# Reshaping a nanobody against a Lactiplantibacillus OB domain protein

A leucine on a target loop, followed by a proline and a tyrosine, marks the site that this nanobody is modelled to cover. The target is a transport-associated OB type 2 domain-containing protein from Lactiplantibacillus. All structures and binding effects described here are computed, and none has been measured.

Target sequence: MTAKKALRIADNIVLLHAGQVVQSDTAANLYQHPRNQFAARFMGPLNQIDDHTAVRPEHVHLVEQGADGPCYPGQILTSTFMGDHYDTLVQMADYQWHLKTALPYAPATITMTVDSSAILTY

Starting nanobody: QVQLQESGGGLVQAGGSLRLSCAGSGRSLSTYDLAWFRQAPGKEREFVSSINAAGNSIVYRDSVKGRFTIARDNAANAVYLQMNSLKPEDTAVYYCAAALGTSLKTYWGQGTQVTVSS

Predicted complex (target, then binder):
Amino acid sequence: MTAKKALRIADNIVLLHAGQVVQSDTAANLYQHPRNQFAARFMGPLNQIDDHTAVRPEHVHLVEQGADGPCYPGQILTSTFMGDHYDTLVQMADYQWHLKTALPYAPATITMTVDSSAILTY
Amino acid sequence: QVQLQESGGGLVQAGGSLRLSCAGSGRSLSTYDLAWFRQAPGKEREFVSSINAAGNSIVYRDSVKGRFTIARDNAANAVYLQMNSLKPEDTAVYYCAAALGTSLKTYWGQGTQVTVSS
Repeated sequence: MTAKKALRIADNIVLLHAGQVVQSDTAANLYQHPRNQFAARFMGPLNQIDDHTAVRPEHVHLVEQGADGPCYPGQILTSTFMGDHYDTLVQMADYQWHLKTALPYAPATITMTVDSSAILTY
Repeated sequence: QVQLQESGGGLVQAGGSLRLSCAGSGRSLSTYDLAWFRQAPGKEREFVSSINAAGNSIVYRDSVKGRFTIARDNAANAVYLQMNSLKPEDTAVYYCAAALGTSLKTYWGQGTQVTVSS
């Protein structure tokens, strides 16, 4: 298992993996512009779209079927109370996605979209 | 901005029934997920039941399953809570709530008192 390390020096985080610097940046830039998947996952929850793209849970939205643009079908598995929101877990074809929701959901077939400007590419 | 107003609360004997209504105004409720919460004196507000905008995901708090039924009527711009087999522990102010999907903004009604006597 490769060791994970991060150092905070003033306003910067230096992210290390296997003894190498992966990224050195402010927390905001590391979150919004991760250099690779390791950096992206280190900074918070990540919904994988494909091998090279992902999106944060706050940028995934439920839509009616037939919405314009790319749609992602899935099956709601659970909603877990997190104090100020629910973590709603969705089974996708190749991945599981986490949504932040104000209310819980029972298992159901749903359709999602993502904010295209918020897609992380690495 | 959506506004919500509950009605139908009152005093009822244990084992009785009440139907709560929540009317929406200012905006259509059809795109909102809808819910009922309740708050007893000295306690935190707690989730009771929800129904999503599509109507295909309905959740109940375990203690009310089989006794309470949530239903939405988009044509009437309303959501309802049918409460059967009421118990004294169901005594609370009941609140209607509306939220958009993954939005964390929740709109609340004023509440309606339900009192169940033993």

Numbering runs sequentially along each chain, without an antibody scheme. At the start, binder A35 and F37 rest against target L103, and binder F47 against target P104. In CDR1, D33 hydrogen-bonds to target Y105. In CDR2, S50 and S57 bond to the backbone of target P104 and A106 respectively, while V59 lies along that stretch. From CDR3, T102 meets target H61 and L104 meets target T101.

Each mutant is built on the best design so far, called the template, and compared with it. All substitutions are in the binder.

## N52→Y/T102→V

N52→Y/T102→V is far less likely to bind, by the model, so the template stays. N52 in CDR2 sits against target Y105, and T102 against target H61. The mutant adds a bulky ring at one site and removes a hydroxyl at the other, but yields no reliable complex to show which matters.

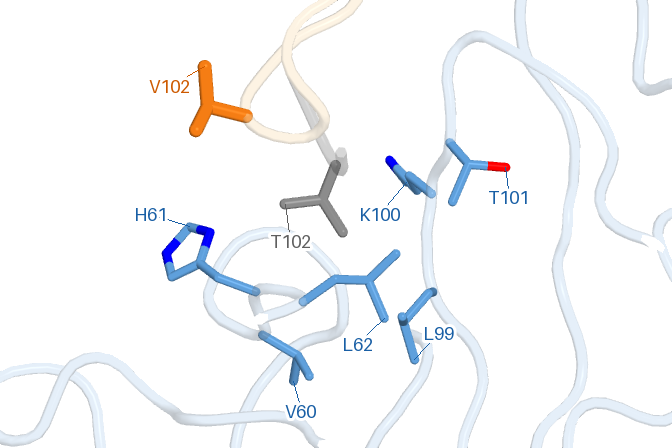
T102→V is overlaid on the template's pose near target H61 and K100, with the old side chain gray, the new one orange and the target blue. The close-ups each come from a single predicted structure, whose polar contacts are dashed; a bond that most other predictions lack is treated as absent in the text.

## I58→Y/T102→V

With I58→Y/T102→V, predicted binding again becomes much less likely, and the model cannot place the binder with confidence. I58 in CDR2 only grazes target A106. The shared valine suggests that polarity matters beside target H61, although it is never tested alone.

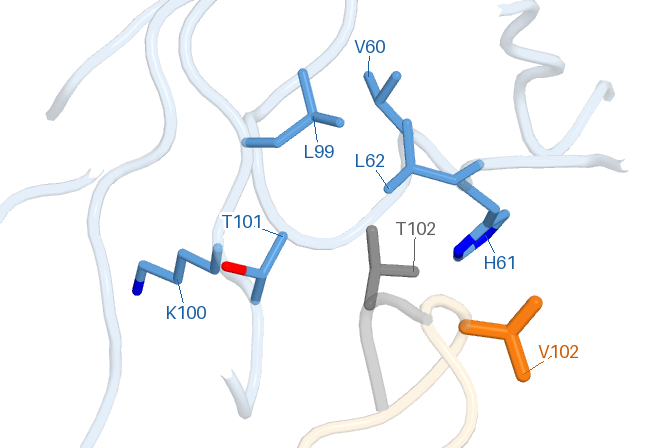
T102→V is shown near target V60, H61 and L62.

## G101→Q/S103→G

G101→Q/S103→G sharply lowers the modelled chance of binding. In the template, G101 brushes target L62 and Y105, and S103 brushes target A102. Moving a glycine changes where CDR3 can bend, a possible cause that the mutant's uncertain pose cannot confirm.

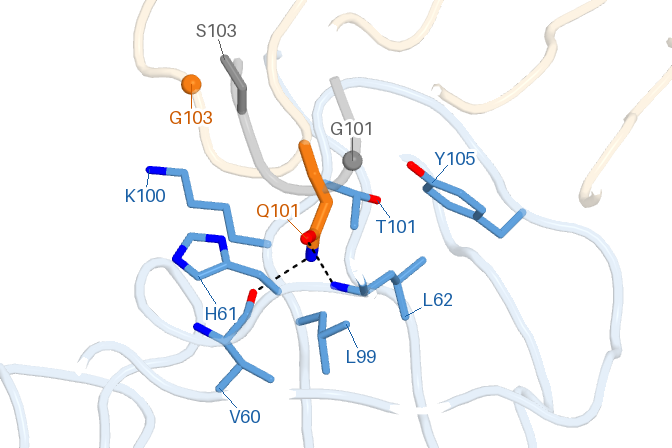
G101→Q/S103→G is shown with target H61, L62 and Y105.

## T102→D/L104→I

The T102→D/L104→I mutant is far less likely to bind, by the model, and finds no dependable pose. Aspartate brings a charge to the position facing target H61, while isoleucine moves the branch point of the side chain facing target T101. Either could disturb the fit of CDR3.

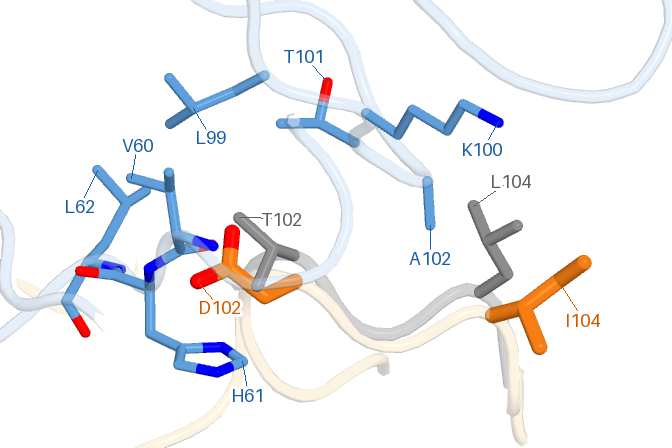
T102→D/L104→I is overlaid on the template's pose near target H61, T101 and A102.

## D33→S/A99→T

D33→S/A99→T is predicted to be more likely to bind and becomes the template. Serine keeps the hydrogen bond and packing with target Y105 while shedding a charge. In CDR3, threonine settles against target A102 and L103, which alanine hardly reaches. Both substitutions may contribute.

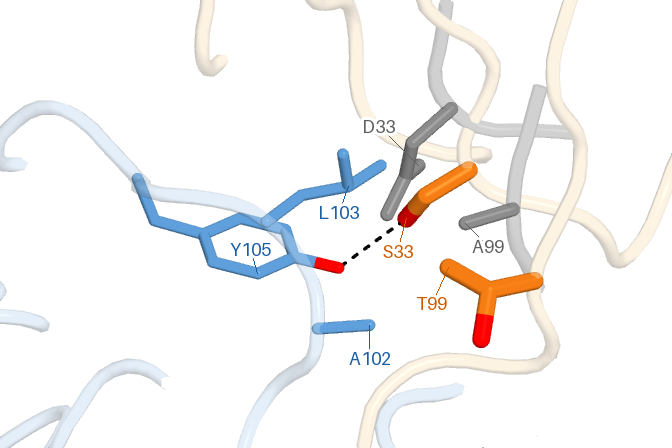
D33→S/A99→T is shown with target A102, L103 and Y105.

## T99→N/T106→F

T99→N/T106→F raises the modelled likelihood of binding and is carried forward. N99 keeps contact with target A102 but gives up L103. At CDR3 position 106, a glancing touch on target A102 becomes packing against both A102 and L103, and binder F47 now reaches that leucine too. An aromatic ring plausibly suits this nonpolar patch, though its effect is not isolated.

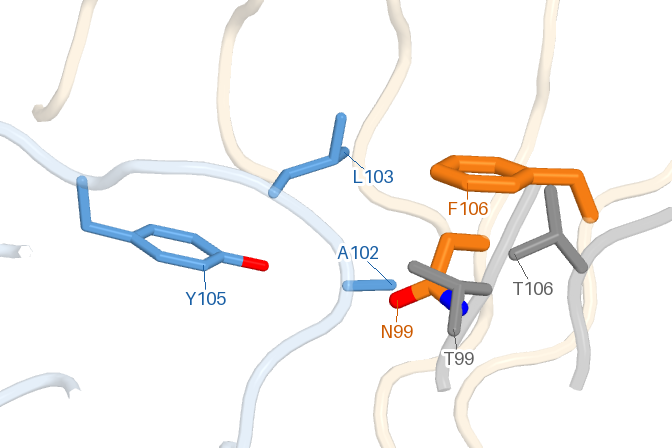
T99→N/T106→F is shown beside target A102 and L103.

## S30→D/S57→T

The model rates S30→D/S57→T less likely to bind, and the template stands. CDR1 position 30 goes from no lasting contact to skimming target Q65. T57 keeps the bond to the backbone of target A106 and adds contact with Y105, but binder S50 loses its bond to target P104. A branched side chain may sit awkwardly here.

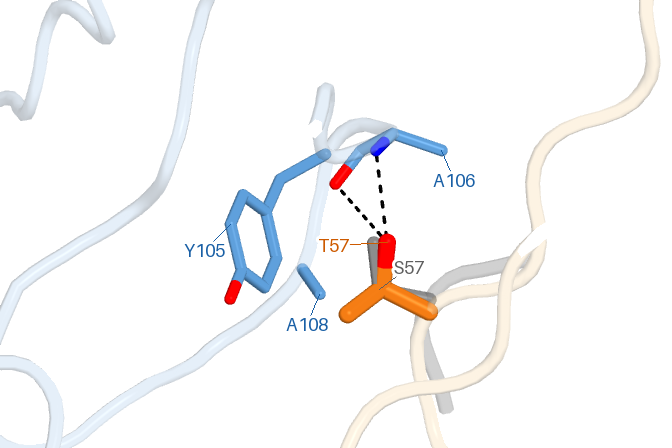
S57→T is shown with target Y105, A106 and A108.

## S28→T/T102→N

S28→T/T102→N leaves the predicted chance of binding about the same and is not adopted. Neither residue at CDR1 position 28 holds a target contact. Asparagine lies against target H61 as threonine does, consistent with this spot accepting neutral polar side chains.

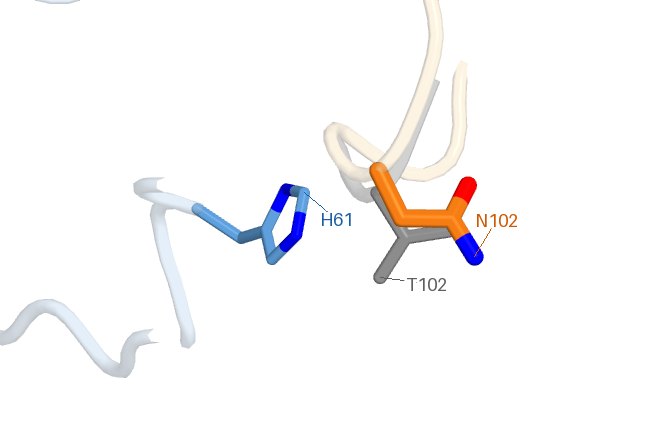
T102→N is shown beside target H61.

## A54→R/N99→Y

A54→R/N99→Y makes binding far less likely in the model. Where A54 in CDR2 only grazes target E64, arginine forms a salt bridge and also bonds to the backbone of target T109. Y99 adds target L103 to its contact with A102. However, binder S50 loses target L103, and binder L104 loses target H85 and T101. The larger residues may gain their contacts by displacing others.

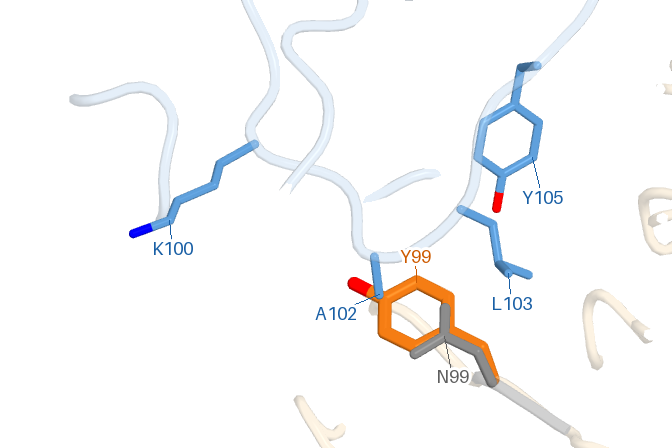
N99→Y is shown with target K100, A102, L103 and Y105.

## S33→W/L104→F

For S33→W/L104→F, the computed likelihood of binding drops steeply, and no trustworthy pose emerges. In the template, S33 bonds to target Y105, and L104 nestles among target H85, T101 and A102. One or both sites may lack room for a large ring.

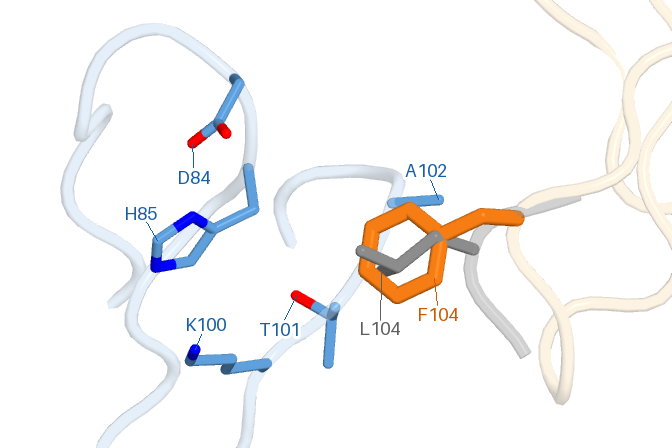
L104→F is shown near target H85, T101 and A102.

## S30→V/I58→L

S30→V/I58→L is about as likely to bind as the template, by the model, and is set aside. Position 30 still makes no lasting contact, and L58 brushes target A106 just as isoleucine does. Both positions appear peripheral.

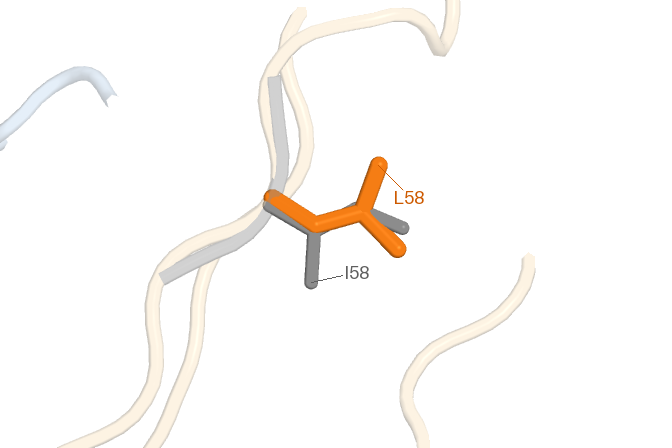
I58→L is shown with no target residue near enough to draw.

## G101→Q/L104→H

G101→Q/L104→H lowers the predicted chance of binding. The template's G101 makes a backbone hydrogen bond to target H61, which glutamine trades for packing against L62. H104 keeps target H85 but exchanges T101 and A102 for K100. Losing either the bond or the leucine's nonpolar fit could explain the decline.

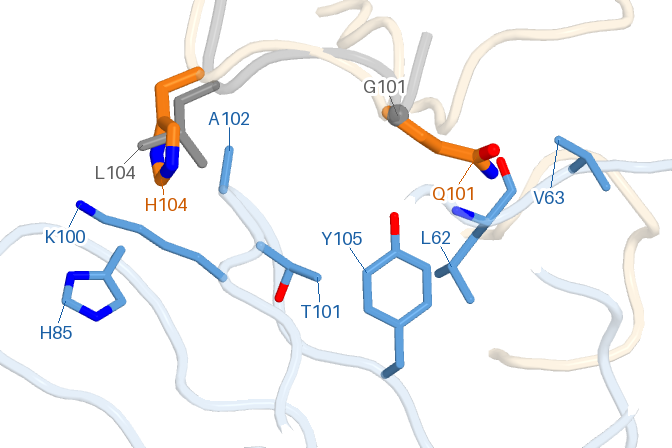
G101→Q/L104→H is shown with target L62, H85, K100 and T101.

## S28→T/S57→N

S28→T/S57→N is more likely to bind, by the model, and takes over as template. N57 retains the bond to the backbone of target A106 and adds packing against Y105 and A106. Binder N52 leaves target Y105 to pack and hydrogen-bond with target E64, while binder S33 and S50 lose their hydrogen bonds.

Position 28 still holds no contact, so N57 is the likelier cause. Since the earlier T57 mutant also gains target Y105 and loses the S50 bond, the difference may lie in the contacts with target A106 and E64.

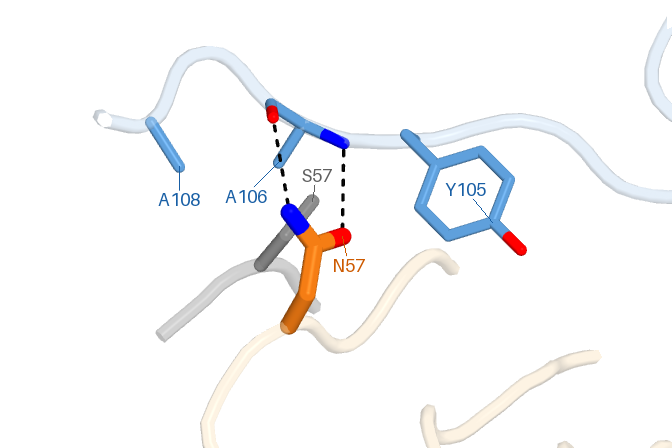
S57→N is shown with target Y105, A106 and A108.

## S50→Y/F106→W

With S50→Y/F106→W, the model finds binding much less likely and cannot settle on a complex. S50 and F106 both touch target L103 in the template, and F106 also covers target A102. Enlarging them together may overcrowd the leucine.

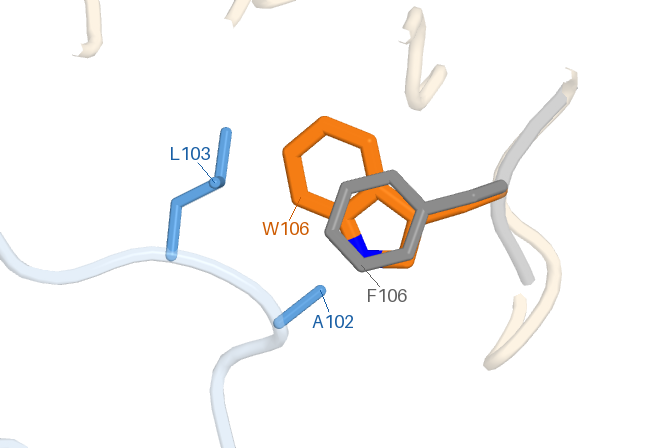
F106→W is overlaid on the template's pose beside target A102 and L103.

## N52→L/A53→P

N52→L/A53→P comes out less likely to bind in the prediction. Leucine's side chain cannot make asparagine's hydrogen bond to target E64 and lies against target Y105 instead. P53 keeps alanine's contact with E64. The lost bond is a plausible cause, though proline may also constrain CDR2.

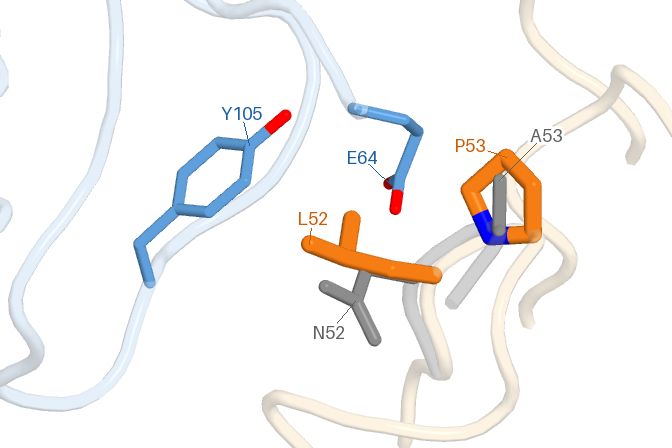
N52→L/A53→P is shown with target E64 and Y105.

## A35→F/V59→S

A35→F/V59→S greatly reduces the modelled chance of binding and leaves the pose uncertain. Phenylalanine may not fit where A35 meets target L103, and serine offers less nonpolar surface than V59 lays along target P104, Y105 and A106. The two effects cannot be separated.

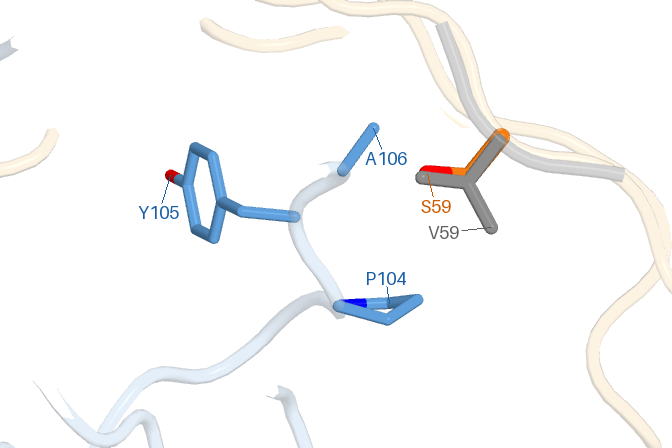
V59→S is overlaid on the template's pose near target P104, Y105 and A106.

## S33→Y/S50→W

S33→Y/S50→W is far less likely to bind, by the model. Whereas S33 only skims target L103 and Y105, Y33 bonds to target E64 and packs against E64 and L103. W50 extends from target L103 to P104 and Y105, bonding to the P104 backbone. Yet binder A35 loses target L103, and binder N52 and A53 lose their packing on target E64. The rings seem to push existing partners aside.

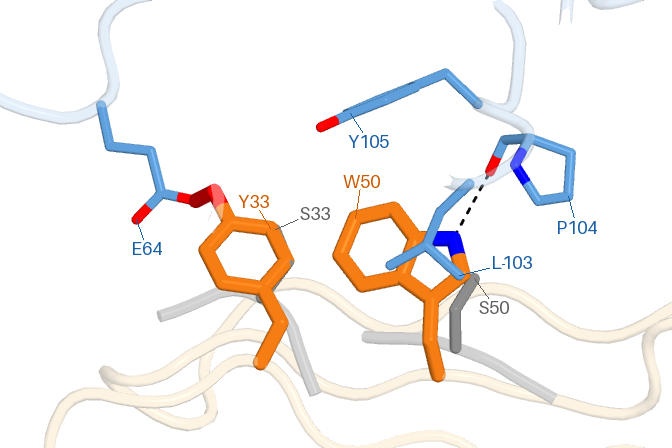
S33→Y/S50→W is shown with target E64, L103, P104 and Y105.

## The resulting design

The best design carries S28→T/D33→S/S57→N/A99→N/T106→F. By the model, it is far more likely to bind than the starting nanobody, and its interface is predicted with confidence.

Final sequence: QVQLQESGGGLVQAGGSLRLSCAGSGRTLSTYSLAWFRQAPGKEREFVSSINAAGNNIVYRDSVKGRFTIARDNAANAVYLQMNSLKPEDTAVYYCAANLGTSLKFYWGQGTQVTVSS

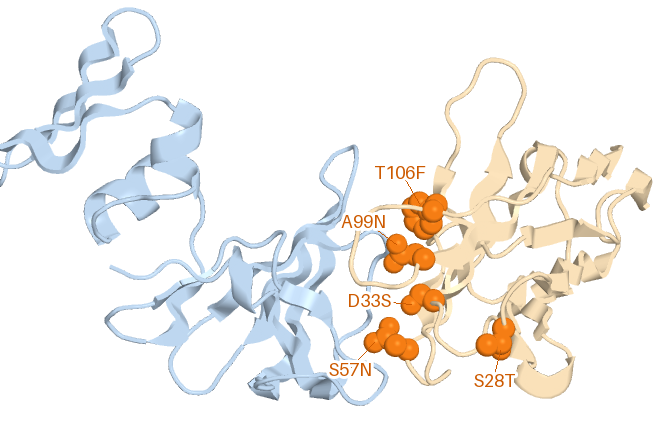
The whole final complex shows the target in pale blue and the binder in pale orange, with side chains that differ from the start as orange spheres.

## What this target wants

The predictions favor a mostly nonpolar cradle for target L103, with phenylalanine at binder positions 37, 47 and 106 and small residues at 35 and 50. Along target P104 to A106, they favor nonpolar V59 together with N57, which both packs and bonds to the backbone. Target E64 takes hydrogen bonds from binder N52 and the backbone of A54.

In CDR3, the favored pattern is a modest side chain at 99, glycine at 101, a neutral polar residue at 102 facing target H61, and leucine at 104 against target H85, T101 and A102. Because substitutions come in pairs, these preferences remain inferences.

Above all, the predictions disfavor crowding the target loop. Every mutant with an aromatic residue at binder position 33, 35, 50, 52 or 99 fares far worse, even when it forms new contacts.